# Nanobody variants against the Leishmania amazonensis DHFR domain

The target was the DHFR domain of the bifunctional dihydrofolate reductase-thymidylate synthase from Leishmania amazonensis.

Target sequence: AFSIVVALDKQHGIGDGESIPWRVPEDMAFFKDQTTLLRNKKPPTDKKRNAVVMGRKTWESVPVKFRPLKGRLNVVLSSKATVEELLAPLPEEKRAAAAQDIVVVNGGLAAAVRLLARPPYCSSIETAYCVGGAQVYADAMLSPCVEKLQEVYLTRIHTTAPACTRFFPFPPENAATAWDLASSQGRRKSAVDGLEFEICKYVP

Starting nanobody, numbered sequentially along the chain: QLQLVESGGGLVQAGGSMRLSCAASGSIRYYRMGWHRQAPGKQRELVAAITIYSTSYDDSVKGRFTISRDNTKNTVYLQMNSLKVEDTAVYYCARAISIKRGKYYWGQGTQVTVSS

Backbone model:
């Protein structure tokens, strides 16, 4: 099983091909907390962490200083990249430690979900989060991956970013399968830019 | 690599209509797709764009051109009505990578010639 974490504007845009075109630090904190913190607090929970699953371009969009995403297994989907190539932009002294936190998977999201369901990952990874980009989210919403999807954490950013070129395939109003809103943090205003946003959880 | 193949161009008289098609080798549903055109001696310009949720048009074609798509066939269309001589150009299908950097996947182009 796996979950999605995504932020999208009023037109369901998720990016402009370079970066995220809005700045909502509260959503960035939510992303970090949701993808890092473990759900099961009962002993023994030692040795568990979450995974974040992303495409190569999403990996490249993370500032080098923050690669790999701390406290999480970083699963990078690529048919061509090696761990060595992904680590090359990092300072040499950080590469060996970072390599412990990165896996490159060929075969897309489906292959990553299968890998995480097997030893050694099935005993060490609690939750896998799909964190983009557009093609990875699209694969997550279609067979065979959608059958393993358990939750969508979806932040609505109440703006329209006209430069967006990638869009989240969340079912439009005419979708055949309904997604239930399980919870909402309610409508909030960002302390930095005053942009309104709403962090939601949907379940199939 | 994504491939885009345009068809449907040709010669048409002013006031006439023409429909262009763009077949994509991969999914178009989740991306900004568009038609651009380039007249002789001019820069390539955006004519119309479509996403899963919206369409937009250059002012020079509003009310005359309609962009549409069929996601199951991975095909984008441009219906061009009330054609003017000024619409004469090579028309290119595009999938946007980055608008800010001017990066797109492009088709080969199809010639549209509007005669008076």

All structures and outcomes described here were predicted by computation, and none was checked by experiment.

## Round 1: Y53N, S54H and I99Q

With Y53N, S54H and I99Q together, the nanobody scored far below the starting design. In its CDR2, Tyr53 had rested against the target's Gln11 and His12, hydrogen-bonding to the histidine, while Ser54 only grazed Gln11. In CDR3, Ile99 had covered the target's Ala163 and Thr165. The variant could not be placed reliably, and the loss could not be assigned to any one mutation.

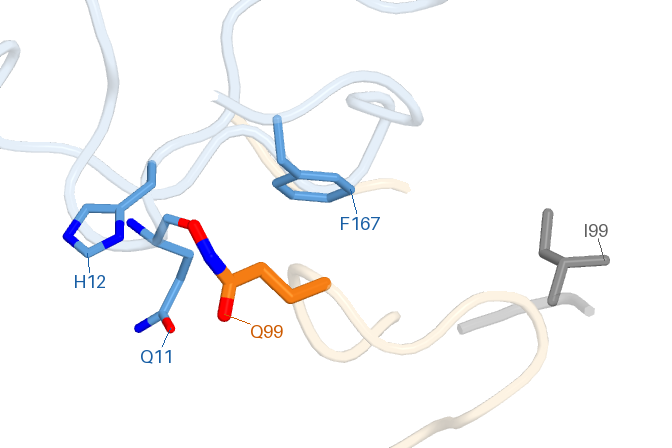
I99Q, with the old binder overlaid on the new pose, the old side chain in gray, the new one in orange, and target residues Gln11, His12 and Phe167 in blue. The close-ups each come from a single predicted structure, whose polar contacts are dashed; the description keeps to bonds found in a majority of the models.

## Round 2: I97Q

I97Q left predicted affinity essentially unchanged. This CDR3 position hydrogen-bonded to the target's Thr165 and Arg166 through its backbone, and glutamine preserved those bonds, which probably explained the tolerance. The starting sequence remained the working design.

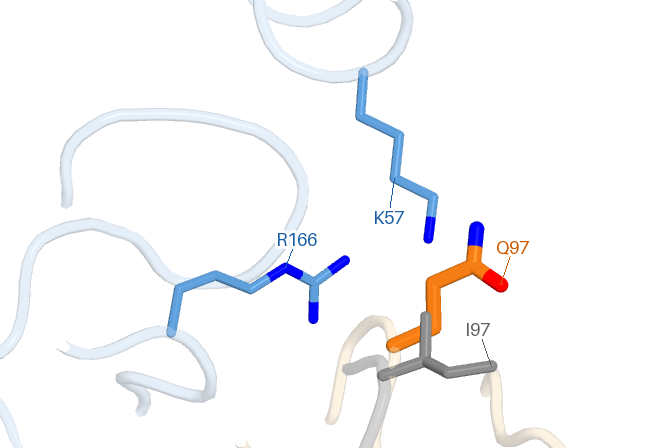
I97Q, shown with the target's Lys57 and Arg166.

## Round 3: R32M, S54L and R101D

Computed binding went down sharply with R32M, S54L and R101D. Arg32 in CDR1 had hydrogen-bonded to the target backbone at Pro162 and Cys164, and Arg101 in CDR3 had formed a salt bridge with the target's Glu18. The binder's Ser54 had made little contact. A methionine side chain cannot donate hydrogen bonds, and aspartate would tend to repel glutamate. Either could have hurt, but no dependable pose emerged and the mutations were not separated.

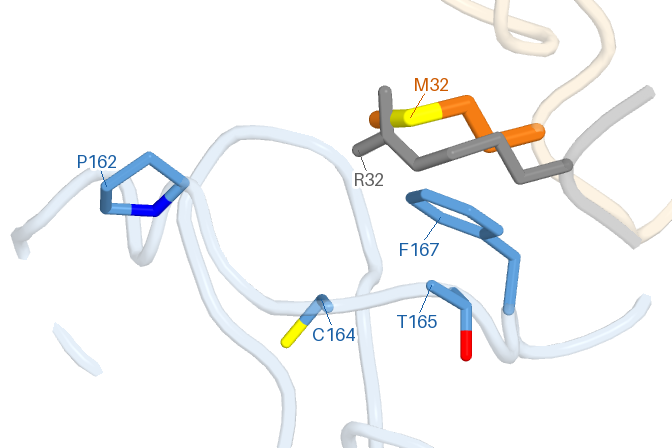
R32M, with target residues Pro162, Cys164, Thr165 and Phe167.

## Round 4: Y53I

Y53I alone was predicted to bind worse than the working design. Isoleucine has no polar group to replace the tyrosine's hydrogen bond to the target's His12. The new pose was uncertain, but the result suggested that a purely hydrophobic side chain was a poor match for the target's polar Gln11 and His12.

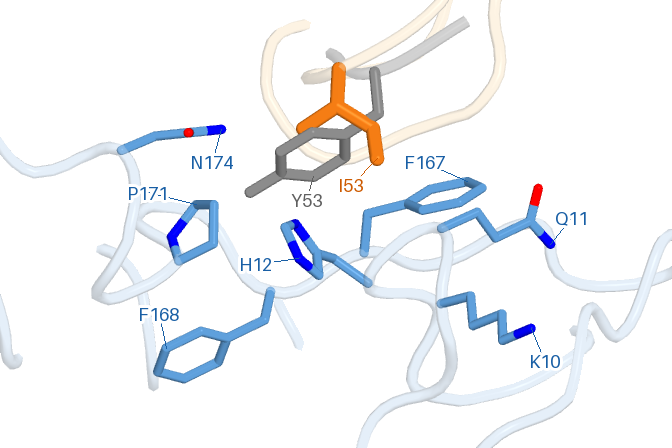
Y53I, with target residues including Gln11, His12 and Phe167.

## Round 5: I99N

Predicted affinity decreased steeply with I99N. The binder's isoleucine had lain against the target's Ala163 and Thr165, both of which offer methyl groups. A small polar amide presumably covered that surface poorly, although the modelled complex was too uncertain to show it. By analogy, I99Q may have contributed to the loss in round 1.

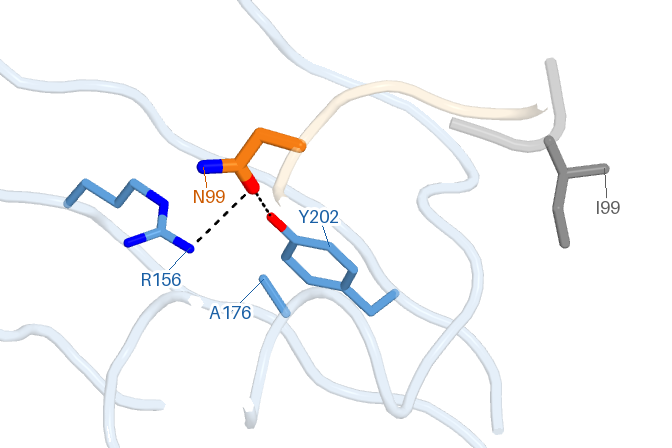
I99N, with the old binder superimposed on the new pose and the target's Arg156, Ala176 and Tyr202 drawn.

## Round 6: R32W, Y53T and R101M

The combination of R32W, Y53T and R101M scored far below the working design. It replaced the arginine that bonded to the target backbone, the tyrosine beside the target's His12, and the positive charge paired with the target's Glu18. With all three CDRs altered and no trustworthy pose, the round said little about any individual mutation.

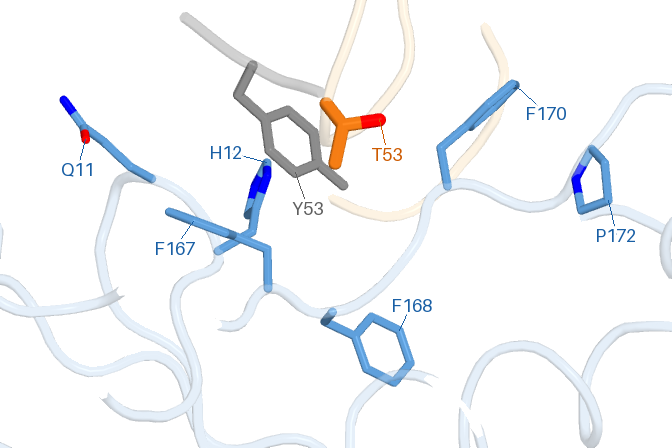
Y53T, with target residues including Gln11, His12, Phe167 and Phe170.

## Round 7: R32V

With R32V, predicted affinity was lower. The binder's Arg32 had lain along the target's Thr165, pairing with it backbone to backbone, while its side chain reached the main chain of target residues Pro162 and Cys164. Valine is short and nonpolar, so it probably lost those side-chain hydrogen bonds. Its own contacts could not be established.

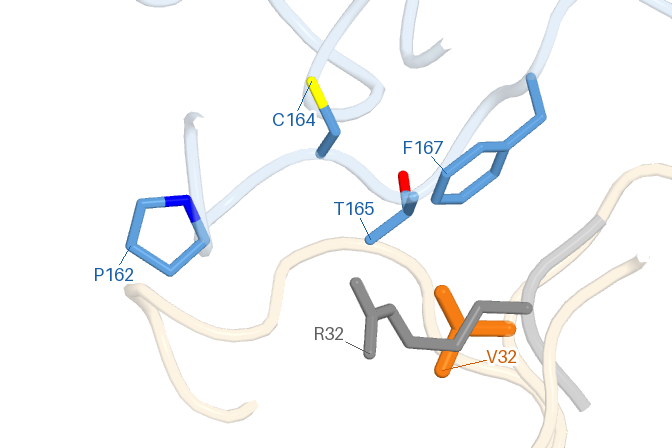
R32V, shown with Pro162, Cys164, Thr165 and Phe167 of the target.

## Round 8: R32Y

R32Y was also predicted to bind worse. Tyrosine offers bulk and a hydroxyl, yet it gave no well-defined pose. The target backbone at Pro162 and Cys164 seemed to prefer arginine's flexible reach and its guanidinium group, a good donor to carbonyl oxygens. The working design was still the starting sequence.

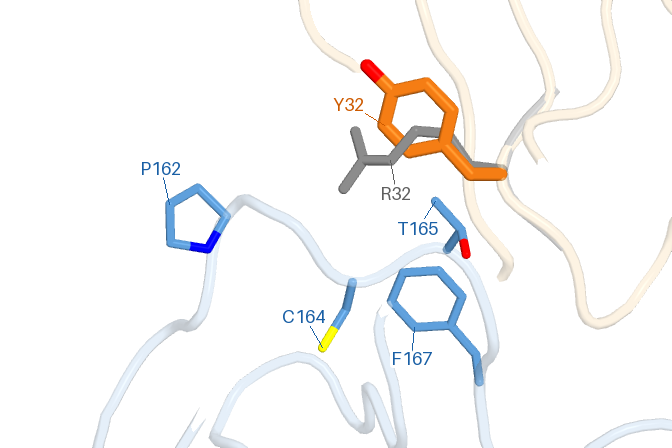
R32Y and the target's Pro162, Cys164, Thr165 and Phe167.

## Round 9: I52P, I97E and I99L

Computed binding went up with I52P, I97E and I99L, and all three entered the working design. In CDR2, Pro52 settled against the target's Phe167, which isoleucine had only brushed. In CDR3, Glu97 kept the backbone hydrogen bonds and added salt bridges to the target's Lys57 and Arg166, while Leu99 preserved the contact with the target's Ala163 and Thr165.

The binder's Arg95 also came near the target's Arg166, a potentially repulsive pairing. Closer packing and the new salt bridges were both plausible sources of the gain, but this round could not distinguish them.

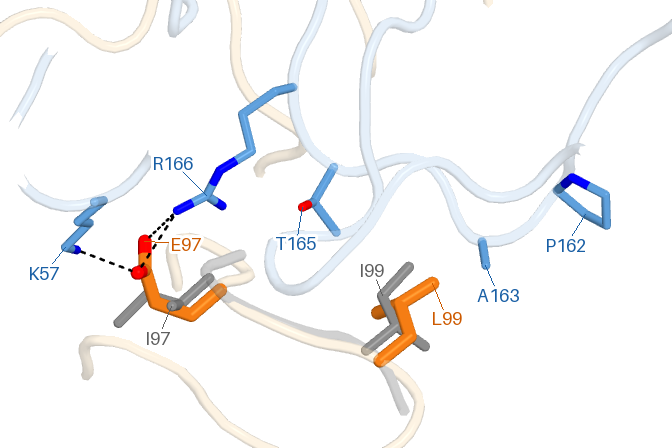
I97E and I99L, with target residues Lys57, Pro162, Ala163, Thr165 and Arg166.

## Round 10: R29Y

Predicted affinity increased greatly with R29Y, which was carried forward. Arg29 in CDR1 had made no lasting contact with the target. Tyrosine laid its ring against the target's Pro169 and Glu173 and hydrogen-bonded to the backbone of that glutamate.

Other binder residues gained contacts too: Tyr30 with the target's Tyr137 and Phe168, and Pro52 with the target's Pro169. The benefit probably came both from engaging an idle position and from seating the surrounding loops more closely.

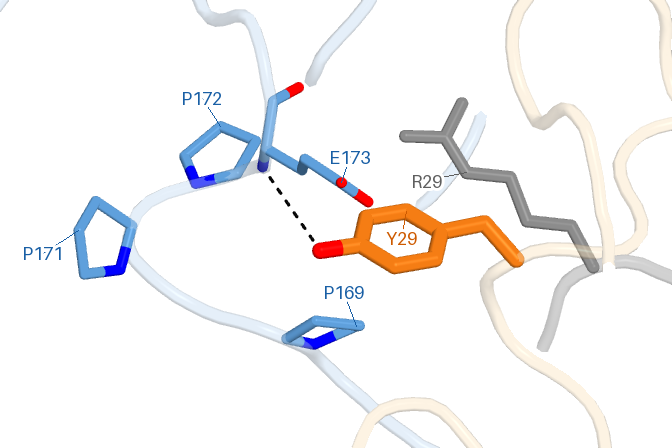
R29Y, with the target's Pro169, Pro171, Pro172 and Glu173.

## Round 11: Y31Q

Y31Q scored below the new working design and was dropped. Tyr31 in CDR1 had contacted the target's Ala134 and Arg166 and hydrogen-bonded to the target backbone at Gln135. Glutamine still touched Arg166 and formed a hydrogen bond to it, but lost the helix carrying Ala134 and Gln135. Among other shifts, the binder's Tyr30 lost contact with the target's Tyr137. The longer aromatic side chain appeared better able to span the target's helix and strand.

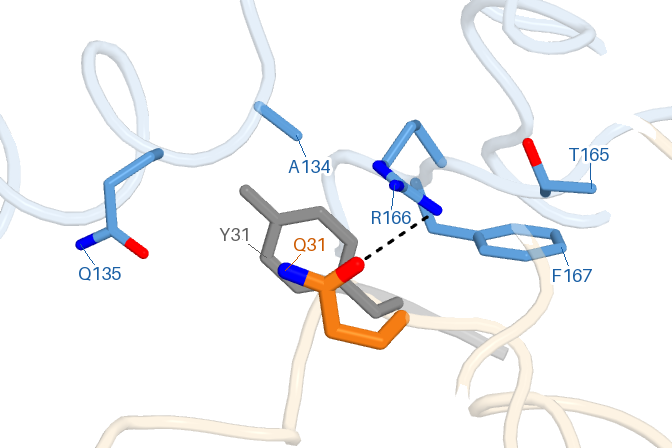
Y31Q, with target residues Ala134, Gln135, Thr165, Arg166 and Phe167.

## Round 12: Y53T

On its own, Y53T was predicted to bind better, and it joined the working design. Threonine gave up the tyrosine's contacts with the target's His12 but stayed against the target's Gln11 and hydrogen-bonded to its backbone.

Isoleucine, similarly branched but without a hydroxyl, had scored below tyrosine, so hydrogen bonding likely mattered more than size here, although the backgrounds differed. The loss in round 6 may therefore have come from the accompanying mutations or from the earlier background.

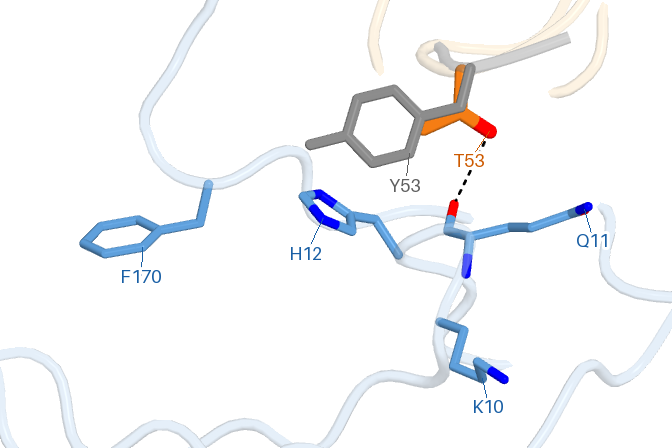
Y53T, shown with the target's Lys10, Gln11, His12 and Phe170.

## Round 13: Y29F

Computed binding went down with Y29F, so the tyrosine stayed. Phenylalanine kept the ring contacts with the target's Pro169 and Glu173 but could not hydrogen-bond to the latter's backbone. Although CDR2 and CDR3 picked up some packing, the binder's Tyr30 lost the target's Tyr137 and Phe168, and its Tyr31 lost the bond to the target's Gln135. The hydroxyl at position 29 thus seemed to help hold CDR1 in place.

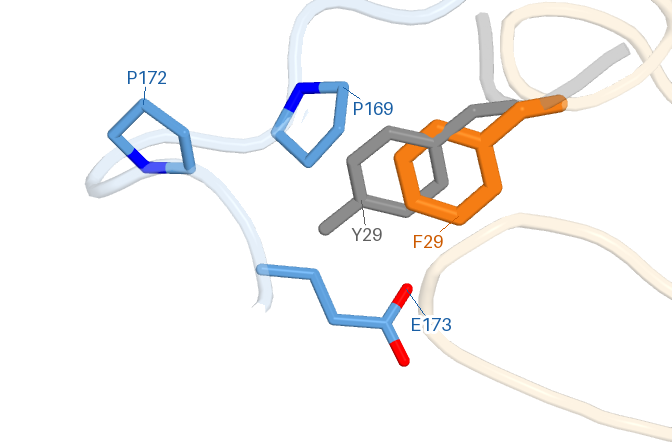
Y29F, with Pro169, Pro172 and Glu173 of the target.

## Round 14: E97I

E97I, which restored the original residue, scored about level with the working design, and Glu97 was retained. The backbone hydrogen bonds to the target's Thr165 and Arg166 survived. The salt bridges to the target's Lys57 and Arg166 disappeared, as did a hydrogen bond from the binder's Tyr105 to that lysine.

Those bridges apparently added little, perhaps because the cost of shedding water offset the attraction. This pointed to I52P, I99L or both as the likelier source of the gain in round 9.

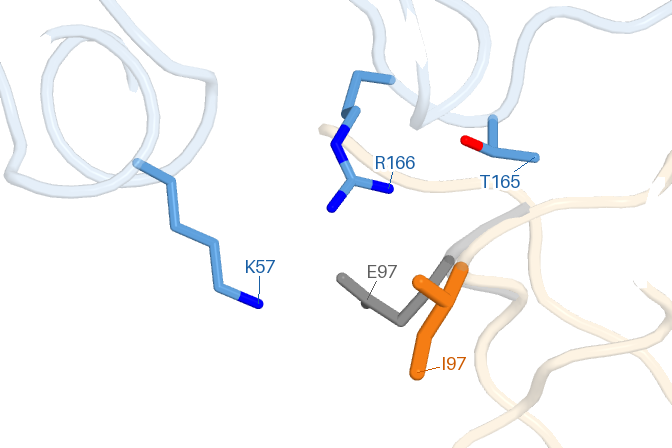
E97I, with target residues Lys57, Thr165 and Arg166.

## The highest-ranked design

The best design was the working design from round 12, carrying R29Y, I52P, Y53T, I97E and I99L. Its predicted affinity was far higher than that of the start, and its interface was modelled with confidence.

Final sequence: QLQLVESGGGLVQAGGSMRLSCAASGSIYYYRMGWHRQAPGKQRELVAAITPTSTSYDDSVKGRFTISRDNTKNTVYLQMNSLKVEDTAVYYCARAESLKRGKYYWGQGTQVTVSS

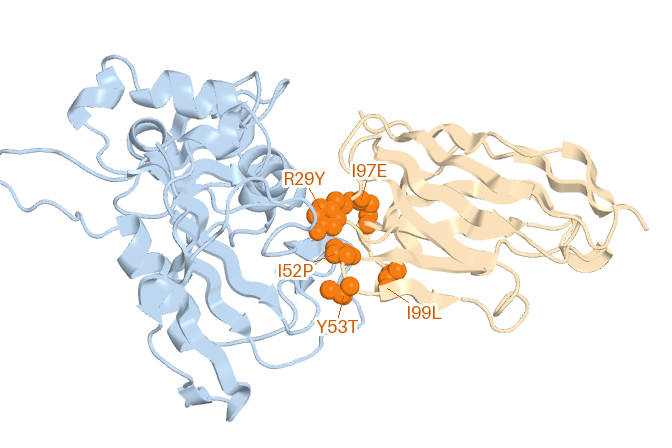
The whole final complex, with the target in pale blue, the binder in pale orange, and side chains that differ from the start as orange spheres.

## What this target wants from a binder

The predictions favored a binder that gripped the target from Pro162 to Glu173, often by its backbone. CDR1 carried much of that interface, with tyrosine at 29 for both ring and hydroxyl, tyrosine at 31 to reach the target helix, and arginine at 32 to donate hydrogen bonds. The binder's Tyr30 also packed extensively, and framework residues Arg69 and Asn71 engaged the target's Glu173, but these three were never varied.

In CDR2, the models favored threonine at 53, whose hydroxyl could reach the target backbone, and accommodated proline at 52 against the target's Phe167 and Pro169. In CDR3, they favored leucine or isoleucine at 99, whereas position 97 worked mainly through its backbone and accepted isoleucine, glutamine or glutamate. The binder's Ser98, Lys100 and Arg101 complemented the target's acidic Asp16 and Glu18, though none was tested alone.

The predictions disfavored phenylalanine or arginine at binder position 29, glutamine at 31, valine or tyrosine at 32, isoleucine at 53 and, most strongly among the single substitutions of the starting design, asparagine at 99.